The binder covers a largely hydrophobic surface of a DUF2063 domain-containing protein from Iodobacter, formed by several helices and a proline-rich loop, with charged residues at its edges. The binder is an 86-residue miniprotein that lays its β-strands and loops against this surface.

Target sequence: MDLHTWQRDLQASILTSSDQIQLPLHKGSIHREREIAIYADGYFLRLAEALQTNYPALFQILGDEDFYTLARAYLAAHPSSHPSIRWFGDQLAAFLKQEHPYAAVPIFAELAAFEWALRHTIDAADALLLTLENLQAIPSQNWALLCFKLHPSLSILSLAWNAPKVWQAIMAEQAPPAPKIHTQSYLIWRKPDLTVNWRSASPAEIHALALLASGANFSVICEGLLRYDLGDTPLAAARFLHQWIEQGLISRA

Starting binder sequence: MAKKKYKVAADNNPEDDPDDAYAFVNIQEGKKNRYLWATIVEDDDGDLFLEKTNLSKYYRFKLDVEEDDDGELVYSATLVSEDDDD

Predicted structure:
Amino acid sequence: MDLHTWQRDLQASILTSSDQIQLPLHKGSIHREREIAIYADGYFLRLAEALQTNYPALFQILGDEDFYTLARAYLAAHPSSHPSIRWFGDQLAAFLKQEHPYAAVPIFAELAAFEWALRHTIDAADALLLTLENLQAIPSQNWALLCFKLHPSLSILSLAWNAPKVWQAIMAEQAPPAPKIHTQSYLIWRKPDLTVNWRSASPAEIHALALLASGANFSVICEGLLRYDLGDTPLAAARFLHQWIEQGLISRA
Amino acid sequence: MAKKKYKVAADNNPEDDPDDAYAFVNIQEGKKNRYLWATIVEDDDGDLFLEKTNLSKYYRFKLDVEEDDDGELVYSATLVSEDDDD
Repeated sequence: MDLHTWQRDLQASILTSSDQIQLPLHKGSIHREREIAIYADGYFLRLAEALQTNYPALFQILGDEDFYTLARAYLAAHPSSHPSIRWFGDQLAAFLKQEHPYAAVPIFAELAAFEWALRHTIDAADALLLTLENLQAIPSQNWALLCFKLHPSLSILSLAWNAPKVWQAIMAEQAPPAPKIHTQSYLIWRKPDLTVNWRSASPAEIHALALLASGANFSVICEGLLRYDLGDTPLAAARFLHQWIEQGLISRA
Repeated sequence: MAKKKYKVAADNNPEDDPDDAYAFVNIQEGKKNRYLWATIVEDDDGDLFLEKTNLSKYYRFKLDVEEDDDGELVYSATLVSEDDDD
């Protein structure tokens, strides 16, 4: 059996269950069927464990039976093609949002999106950080044409449910709060000490970050904030910039 | 004999329609907790229930509301029916 045929047979066994594959019967074929079944079960279990590692709070909410049912359905729709199984499950949030019965429970997809972001923020590219000392060397009246870059690790998630609070309770081994609608955006990024941080962000802050990411200079960011009735808008924008630099969200150009 | 009661985390504002409200029911399985997501529903008699039908295991609980010593509402659930999808 060549490698391509073996790979196709293994993938088919995983997609249809090892007991359902119809293989030609001839000398040695029963032994080969048992070998394929053993490898298929082992391959699925490794992928399911990788998925569980990437989604620990979702696993706790679903439990073993429902989680492995999810993992099998996901694998059927998204066969692994990435060399490292660490990246297995990168489409799970989209899968949960679109597919029955999971789409009927919107917080599942949001919890998965939050967990994926937390798990993979550490893998982002390195960048040197802009410092407050760098900014303080520039008189504030000269900021108008400055452009900034976000740190590569920053993710922005807009959630309709209180999934981060549910996640936080479960990871602390506590009963989660009631699931409720709580429309909020969140920032998730890697700190200089290589730990992951997250926090909420207001609509005004998210709009300013989106402008910054699109290449808008400081004056354009200030103009974009006028719609949010922040009082002294240039001062509000400067406070955002100061906070972002202090928190390590801005890389050096 | 008394039926087992489960702790409930519900977003049940008295001003909200309970037919669109959600809860977690805490089911202790040995040393592990499982947090069943459920919809709050009301029957024709006005009794409240928690129902989950969208996963491999179906649960229906009667939802009870009590007041604690501080005047706060405490929610509990009693299992009414359960199906296993094997």

All structures and binding outcomes here are predictions from modeled interfaces, not measurements. Mutations are always in the binder, and the residues they touch belong to the target. Each mutant is built on, and compared with, the best design so far, called the reference.

## W37I

Trp37, on the binder's third strand, packs against the target's Val105, Ile107 and Pro179. Probably, W37I leaves the binder holding the target more tightly, and the mutation is kept. Ile37 retains Pro179 and trades the other two for Ile61 and Phe108, while binder Tyr22 gains a hydrogen bond to the backbone of target Ala104. The compact, branched side chain seems to fit this hydrophobic patch better than a broad indole.

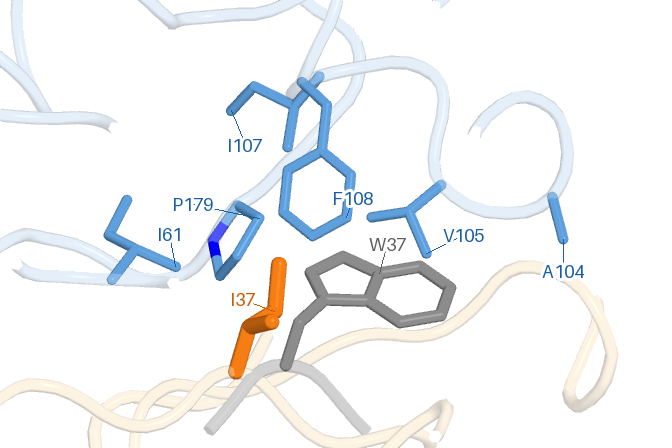
W37I near target Ile61, Val105, Phe108 and Pro179, with the old side chain gray, the new one orange and target residues blue. Throughout, dashed lines are the polar contacts of just the one model drawn; only those that persist from model to model count as bonds in the text.

## N33K

Asn33, on the same strand, has no lasting contact with the target. In the N33K mutant, the predicted interaction is strengthened, so it becomes the reference. Lys33 donates a hydrogen bond to the backbone of target Glu173, although binder Tyr35 loses one to target Gln174. Lysine's longer reach plausibly explains the gain.

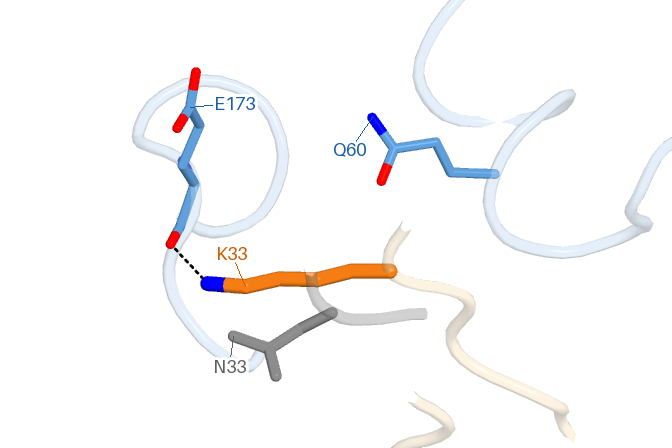
N33K with target Gln60 and Glu173.

## A9S

Ala9, on the first strand, rests against target Pro177. The A9S mutant's engagement with the target likely remains steady, and the reference stands. Ser9 exchanges that packing for a hydrogen bond to the backbone of target Pro176, and several other contacts rearrange. The gains and losses may simply cancel.

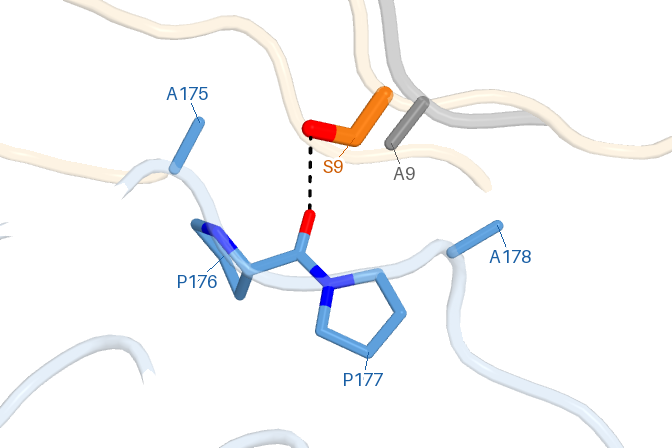
A9S beside target Pro176 and Pro177.

## L55K

Consider L55K, which replaces a loop leucine packed against target Asp66 and Tyr102. Relative to the reference, predicted affinity is lowered. Lys55 finds no stable partner, even with an aspartate nearby, and binder Arg34 and Ile37 shift their contacts. The position appears to need nonpolar packing more than a positive charge.

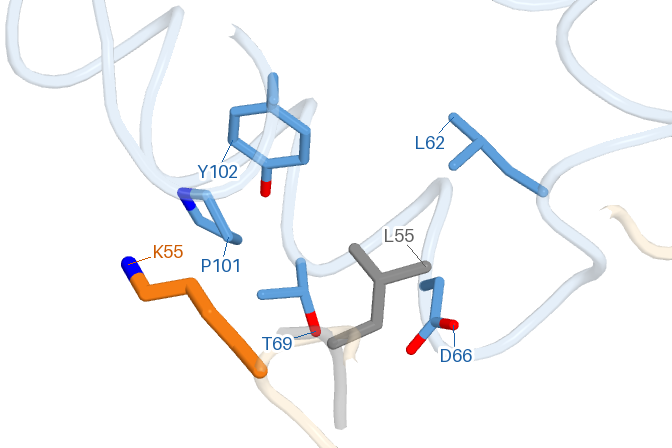
L55K near target Asp66 and Tyr102.

## D20L and Y22F

Loop residue Asp20 only grazes target Trp161. Tyr22, on the second strand, packs on Trp161 and Pro179 and hydrogen-bonds to the Ala104 backbone. The D20L/Y22F mutant is predicted to perform better than the reference, and both mutations are carried forward.

Leu20 packs on Pro106 and Trp161. Phe22 gives up the hydrogen bond but adds Val105 and Pro106 to its packing, and binder Glu15 picks up target Ile181. A more continuous hydrophobic contact is the likely benefit, though neither mutation can be credited separately.

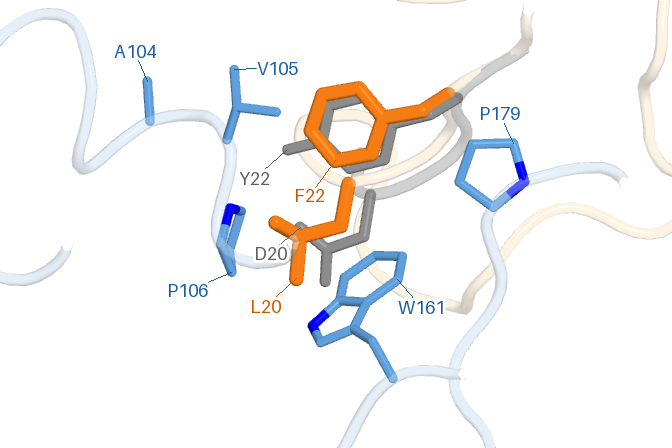
D20L and Y22F with target Val105, Pro106, Trp161 and Pro179.

## S56P

Loop residue Ser56 hydrogen-bonds to target Asp66 through both its side chain and its backbone. S56P probably leaves the binder holding the target less tightly. Pro56 packs on Thr69 instead, and binder Ile37 loses target Val105. Proline has neither a hydroxyl nor a backbone NH to offer a carboxylate, which likely accounts for the decline.

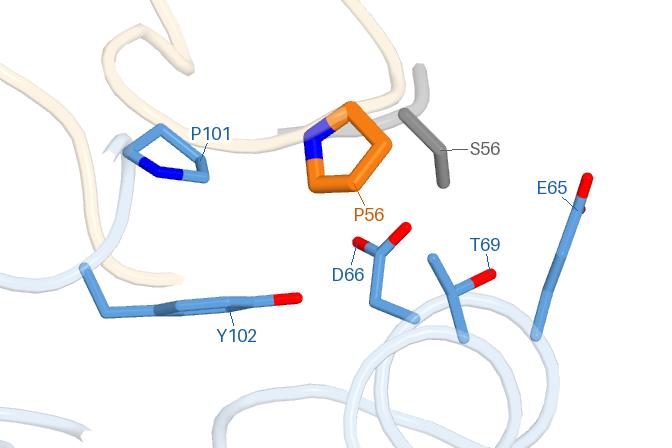
S56P near target Asp66 and Thr69.

## A2S and S56P

This mutant pairs S56P, at the serine bonded to target Asp66, with A2S, at an alanine with no regular target contact. The modeled interaction is weakened. Ser2 finds no partner either, and Pro56 merely brushes Asp66, Thr69 and Pro101. The missing hydrogen bonds again seem a sufficient explanation.

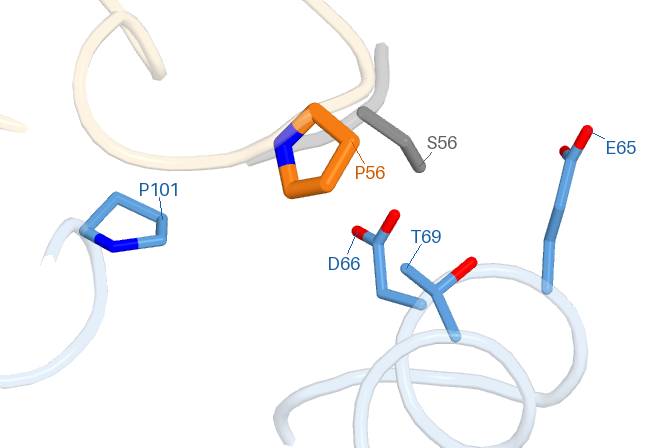
S56P with target Asp66, Thr69 and Pro101.

## N13D and T53D

Asn13 and Thr53 lie in loops, and neither touches the target consistently. The N13D/T53D mutant's engagement with the target likely intensifies, and it becomes the reference.

Asp13 only skims target Lys180, and Asp53 makes no firm contact. However, binder Asp11 now packs on Lys180 and binder Asp16 forms a salt bridge with it, while Glu15 releases target Ile181. Extra negative charge may draw this loop toward the lysine, but the effect looks indirect and cannot be assigned to either mutation.

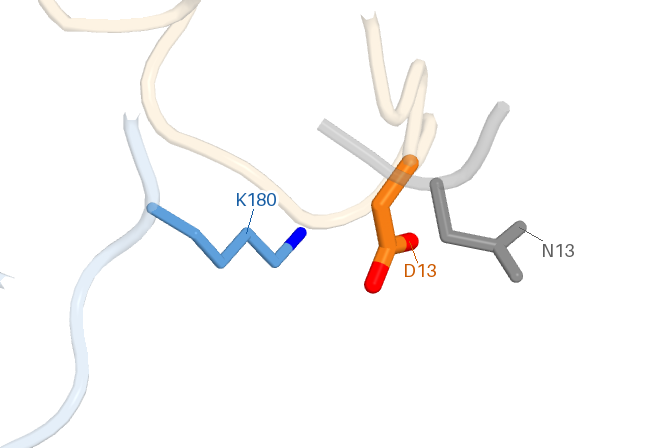
N13D beside target Lys180.

## N54V and L55G

Consider N54V with L55G. Asn54 lightly touches target Pro101 and Val105, while Leu55 now packs on Asp66, Tyr102 and Phe108. Predicted affinity falls below that of the reference. Val54 packs on Pro101 and Tyr102, but Gly55 scarcely reaches Asp66, and binder Asp16 loses its salt bridge. The valine probably cannot make up for the missing leucine, although the pair leaves their separate effects uncertain.

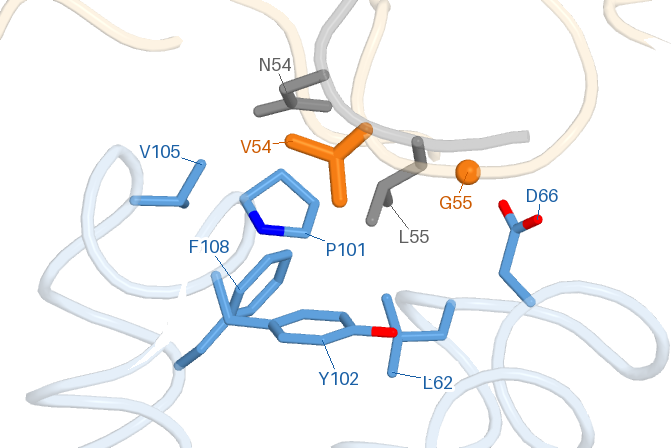
N54V and L55G near target Asp66, Pro101, Tyr102 and Phe108.

## I37L

Ile37 sits against target Ile61, Val105, Phe108 and Pro179. The I37L mutant is predicted to perform far worse than the reference. Leu37 keeps all of these but Ile61, which tryptophan also missed. Elsewhere, binder Asp16 and Arg34 lose salt bridges and Leu20 leaves target Pro106. Since leucine and isoleucine are isomers, shape is the likely issue: branching at the β-carbon suits a strand and may direct a methyl group toward Ile61.

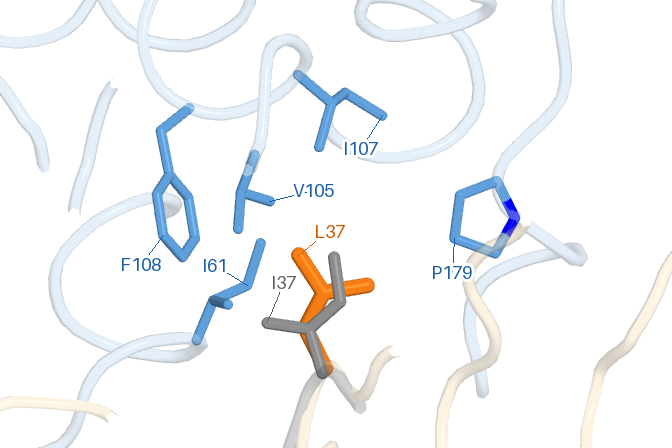
I37L among target Ile61, Val105, Phe108 and Pro179.

## A9S on the current reference

Ala9 still packs on target Pro177. Here A9S probably leaves the binder gripping the target less tightly. Ser9 again bonds to the Pro176 backbone, but binder Asp11 and Asp16 lose contacts with target Lys180, and Leu20 loses Pro106. The same local exchange may now cost more because it disturbs contacts gained since the earlier attempt.

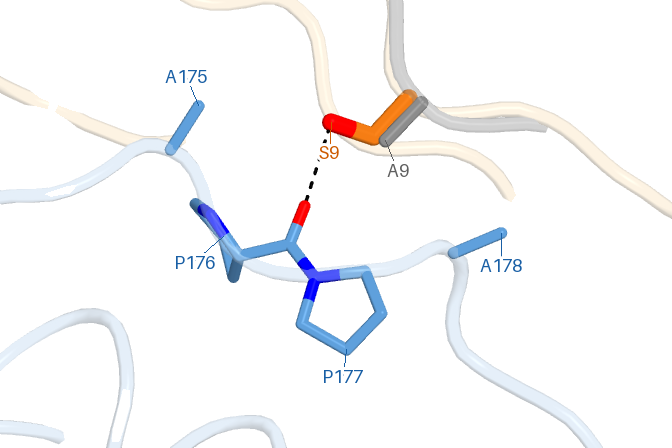
A9S with target Pro176, Pro177 and Ala178.

## F22I

Phe22 spans target Val105, Pro106, Trp161 and Pro179. In the F22I mutant, the predicted interaction is greatly weakened. Ile22 reaches only Trp161 and Pro179, and binder Asp11 and Asp16 lose their salt bridges to target Lys180. Hydrophobicity alone seems insufficient: tyrosine and phenylalanine both extend to the target's Ala104–Pro106 stretch, whereas isoleucine falls short.

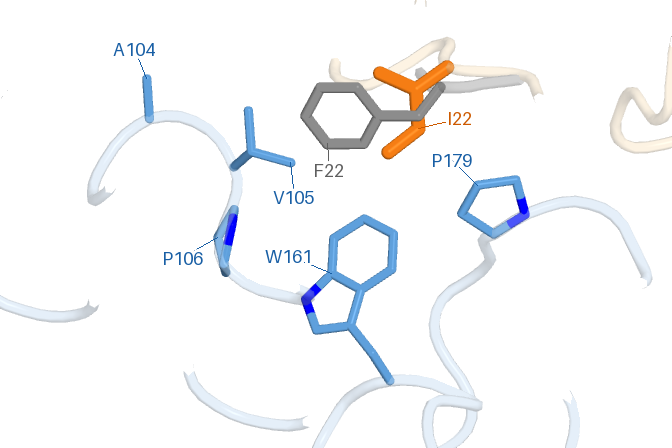
F22I with target Val105, Pro106, Trp161 and Pro179.

## N54V and S56P

Asn54 brushes target Pro101 and Val105, while Ser56 packs on Glu65 and hydrogen-bonds to Asp66. The N54V/S56P mutant's engagement with the target likely fades. Val54 packs on Tyr102 and Phe108, but binder Leu55 loses Tyr102 and Asp66. Pro56 rests on Glu65 and Asp66 without hydrogen bonds. This fits the earlier proline results, and the valine may also displace Leu55.

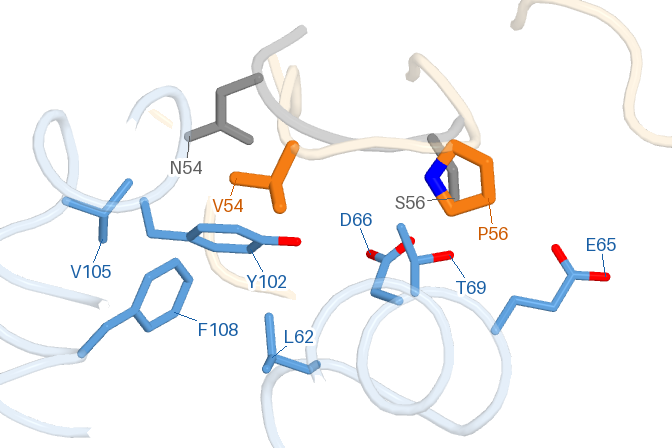
N54V and S56P near target Glu65, Asp66, Tyr102 and Phe108.

## D19E and L55I

Consider D19E with L55I. Loop residue Asp19 grazes target Ala104, and Leu55 packs on Asp66, Tyr102 and Phe108. Relative to the reference, computed affinity is lowered. Glu19 has no persistent contact, while Ile55 adds Thr69 and Pro101 but misses Phe108. Binder contacts with target Pro177 and Lys180 also lapse. Isoleucine may sit less deeply than leucine, though either mutation could contribute.

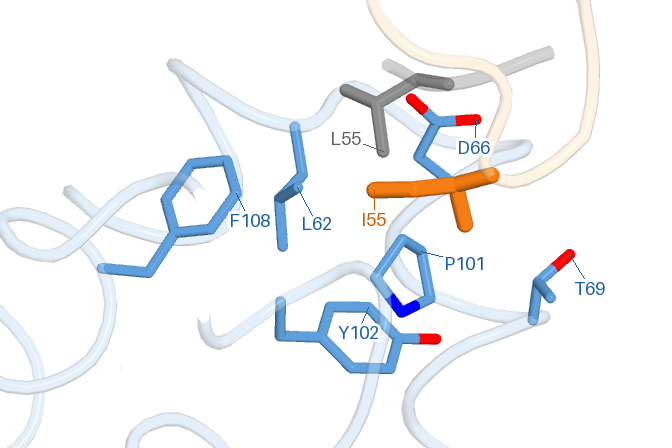
L55I with target Asp66, Thr69, Pro101, Tyr102 and Phe108.

## A23R and R34D

Ala23, on the second strand, just touches target Pro179. Arg34, on the third, hydrogen-bonds to the Leu62 backbone, packs on Gly63 and forms a salt bridge with Asp66. The A23R/R34D mutant is predicted to perform far worse than the reference. Its placement on the target is too uncertain to read contacts from. Asp34 would plausibly repel Asp66, but the bulky Arg23 could also be responsible.

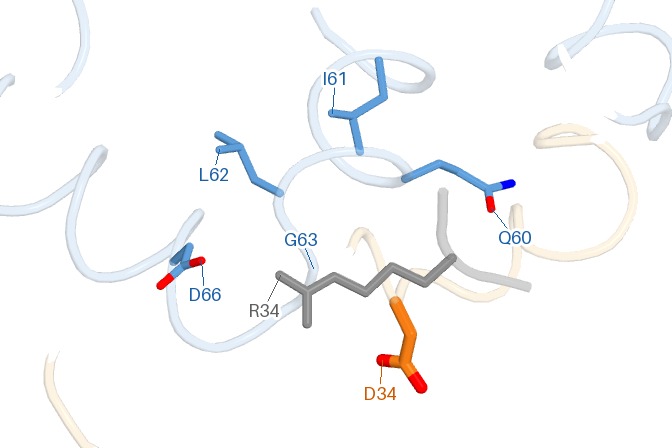
R34D laid onto the earlier design's pose, near target Leu62, Gly63 and Asp66.

## L55Y

Leu55 nestles against target Asp66, Tyr102 and Phe108. Probably, L55Y leaves the binder holding the target less tightly. Tyr55 packs on Thr69, Pro101 and Tyr102 and hydrogen-bonds to the His100 backbone, but leaves Asp66 and Phe108. Binder contacts with target Pro177 and Lys180 are lost too. The ring may be too large for leucine's niche, and its new contacts apparently do not compensate.

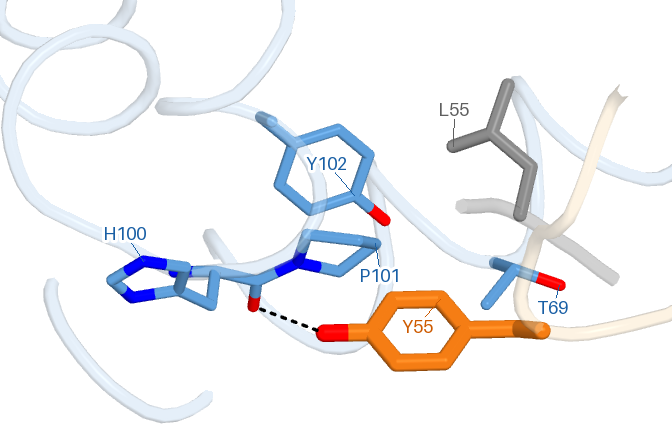
L55Y with the old binder laid onto the new pose, near target Thr69, His100, Pro101 and Tyr102.

## Y35I and L36W

On the third strand, Tyr35 makes a backbone-to-backbone hydrogen bond with target Gln60 and packs on Gln60, Ile170, Ala175 and Pro176. Leu36 only skims Ile61. In the Y35I/L36W mutant, the modeled interaction is sharply weakened. Ile35 retains only Pro176, Trp36 finds no partner, and binder Lys33 loses its bond to target Glu173. Removing the well-connected ring is the likelier cause, though the tryptophan's role is unresolved.

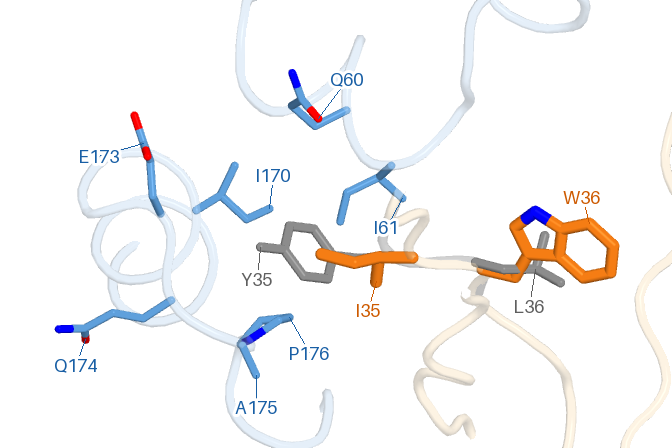
Y35I and L36W near target Gln60, Ile61, Ile170, Ala175 and Pro176.

## What this target wants

The best design overall is the N13D/T53D mutant, which also carries W37I, N33K, D20L and Y22F. It has a confidently modeled interface and is predicted to bind far better than the starting design.

Final binder sequence: MAKKKYKVAADNDPEDDPDLAFAFVNIQEGKKKRYLIATIVEDDDGDLFLEKDNLSKYYRFKLDVEEDDDGELVYSATLVSEDDDD

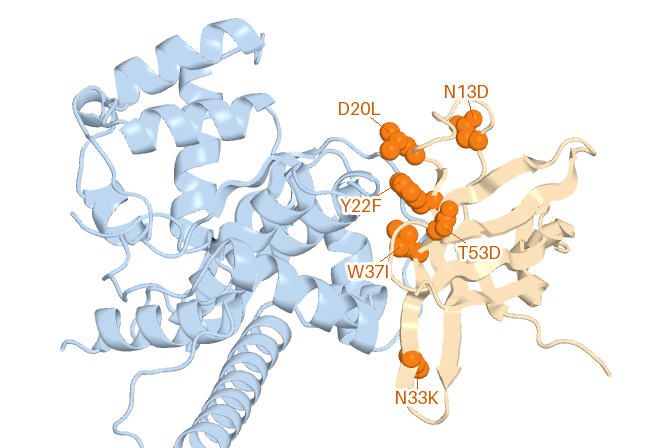
The final complex, with the target pale blue, the binder pale orange and side chains that differ from the start as orange spheres.

The predictions favor a hydrophobic center with closely matched shapes. Binder position 37 does best with isoleucine, which reaches target Ile61 and Phe108. Phe22 and Leu20 together cover target Pro106 and Trp161, and Leu55 fits against target Tyr102 and Phe108. Binder Tyr35 and Phe24 lay aromatic rings on the proline-rich loop, though Phe24 is never varied, and the small Ala9 rests beside them.

At the rim, the models favor complementary polar groups. Binder Arg34, Lys52 and Ser56 surround target Asp66, Lys33 reaches the backbone of target Glu173, and an acidic loop carrying Asp11 and Asp16 meets target Lys180.

The predictions argue against proline at binder position 56, tryptophan or leucine at 37, isoleucine at 22, serine at 9 and the tested replacements for Leu55. Paired mutations also suggest avoiding an acid at 34 or the loss of the ring at 35.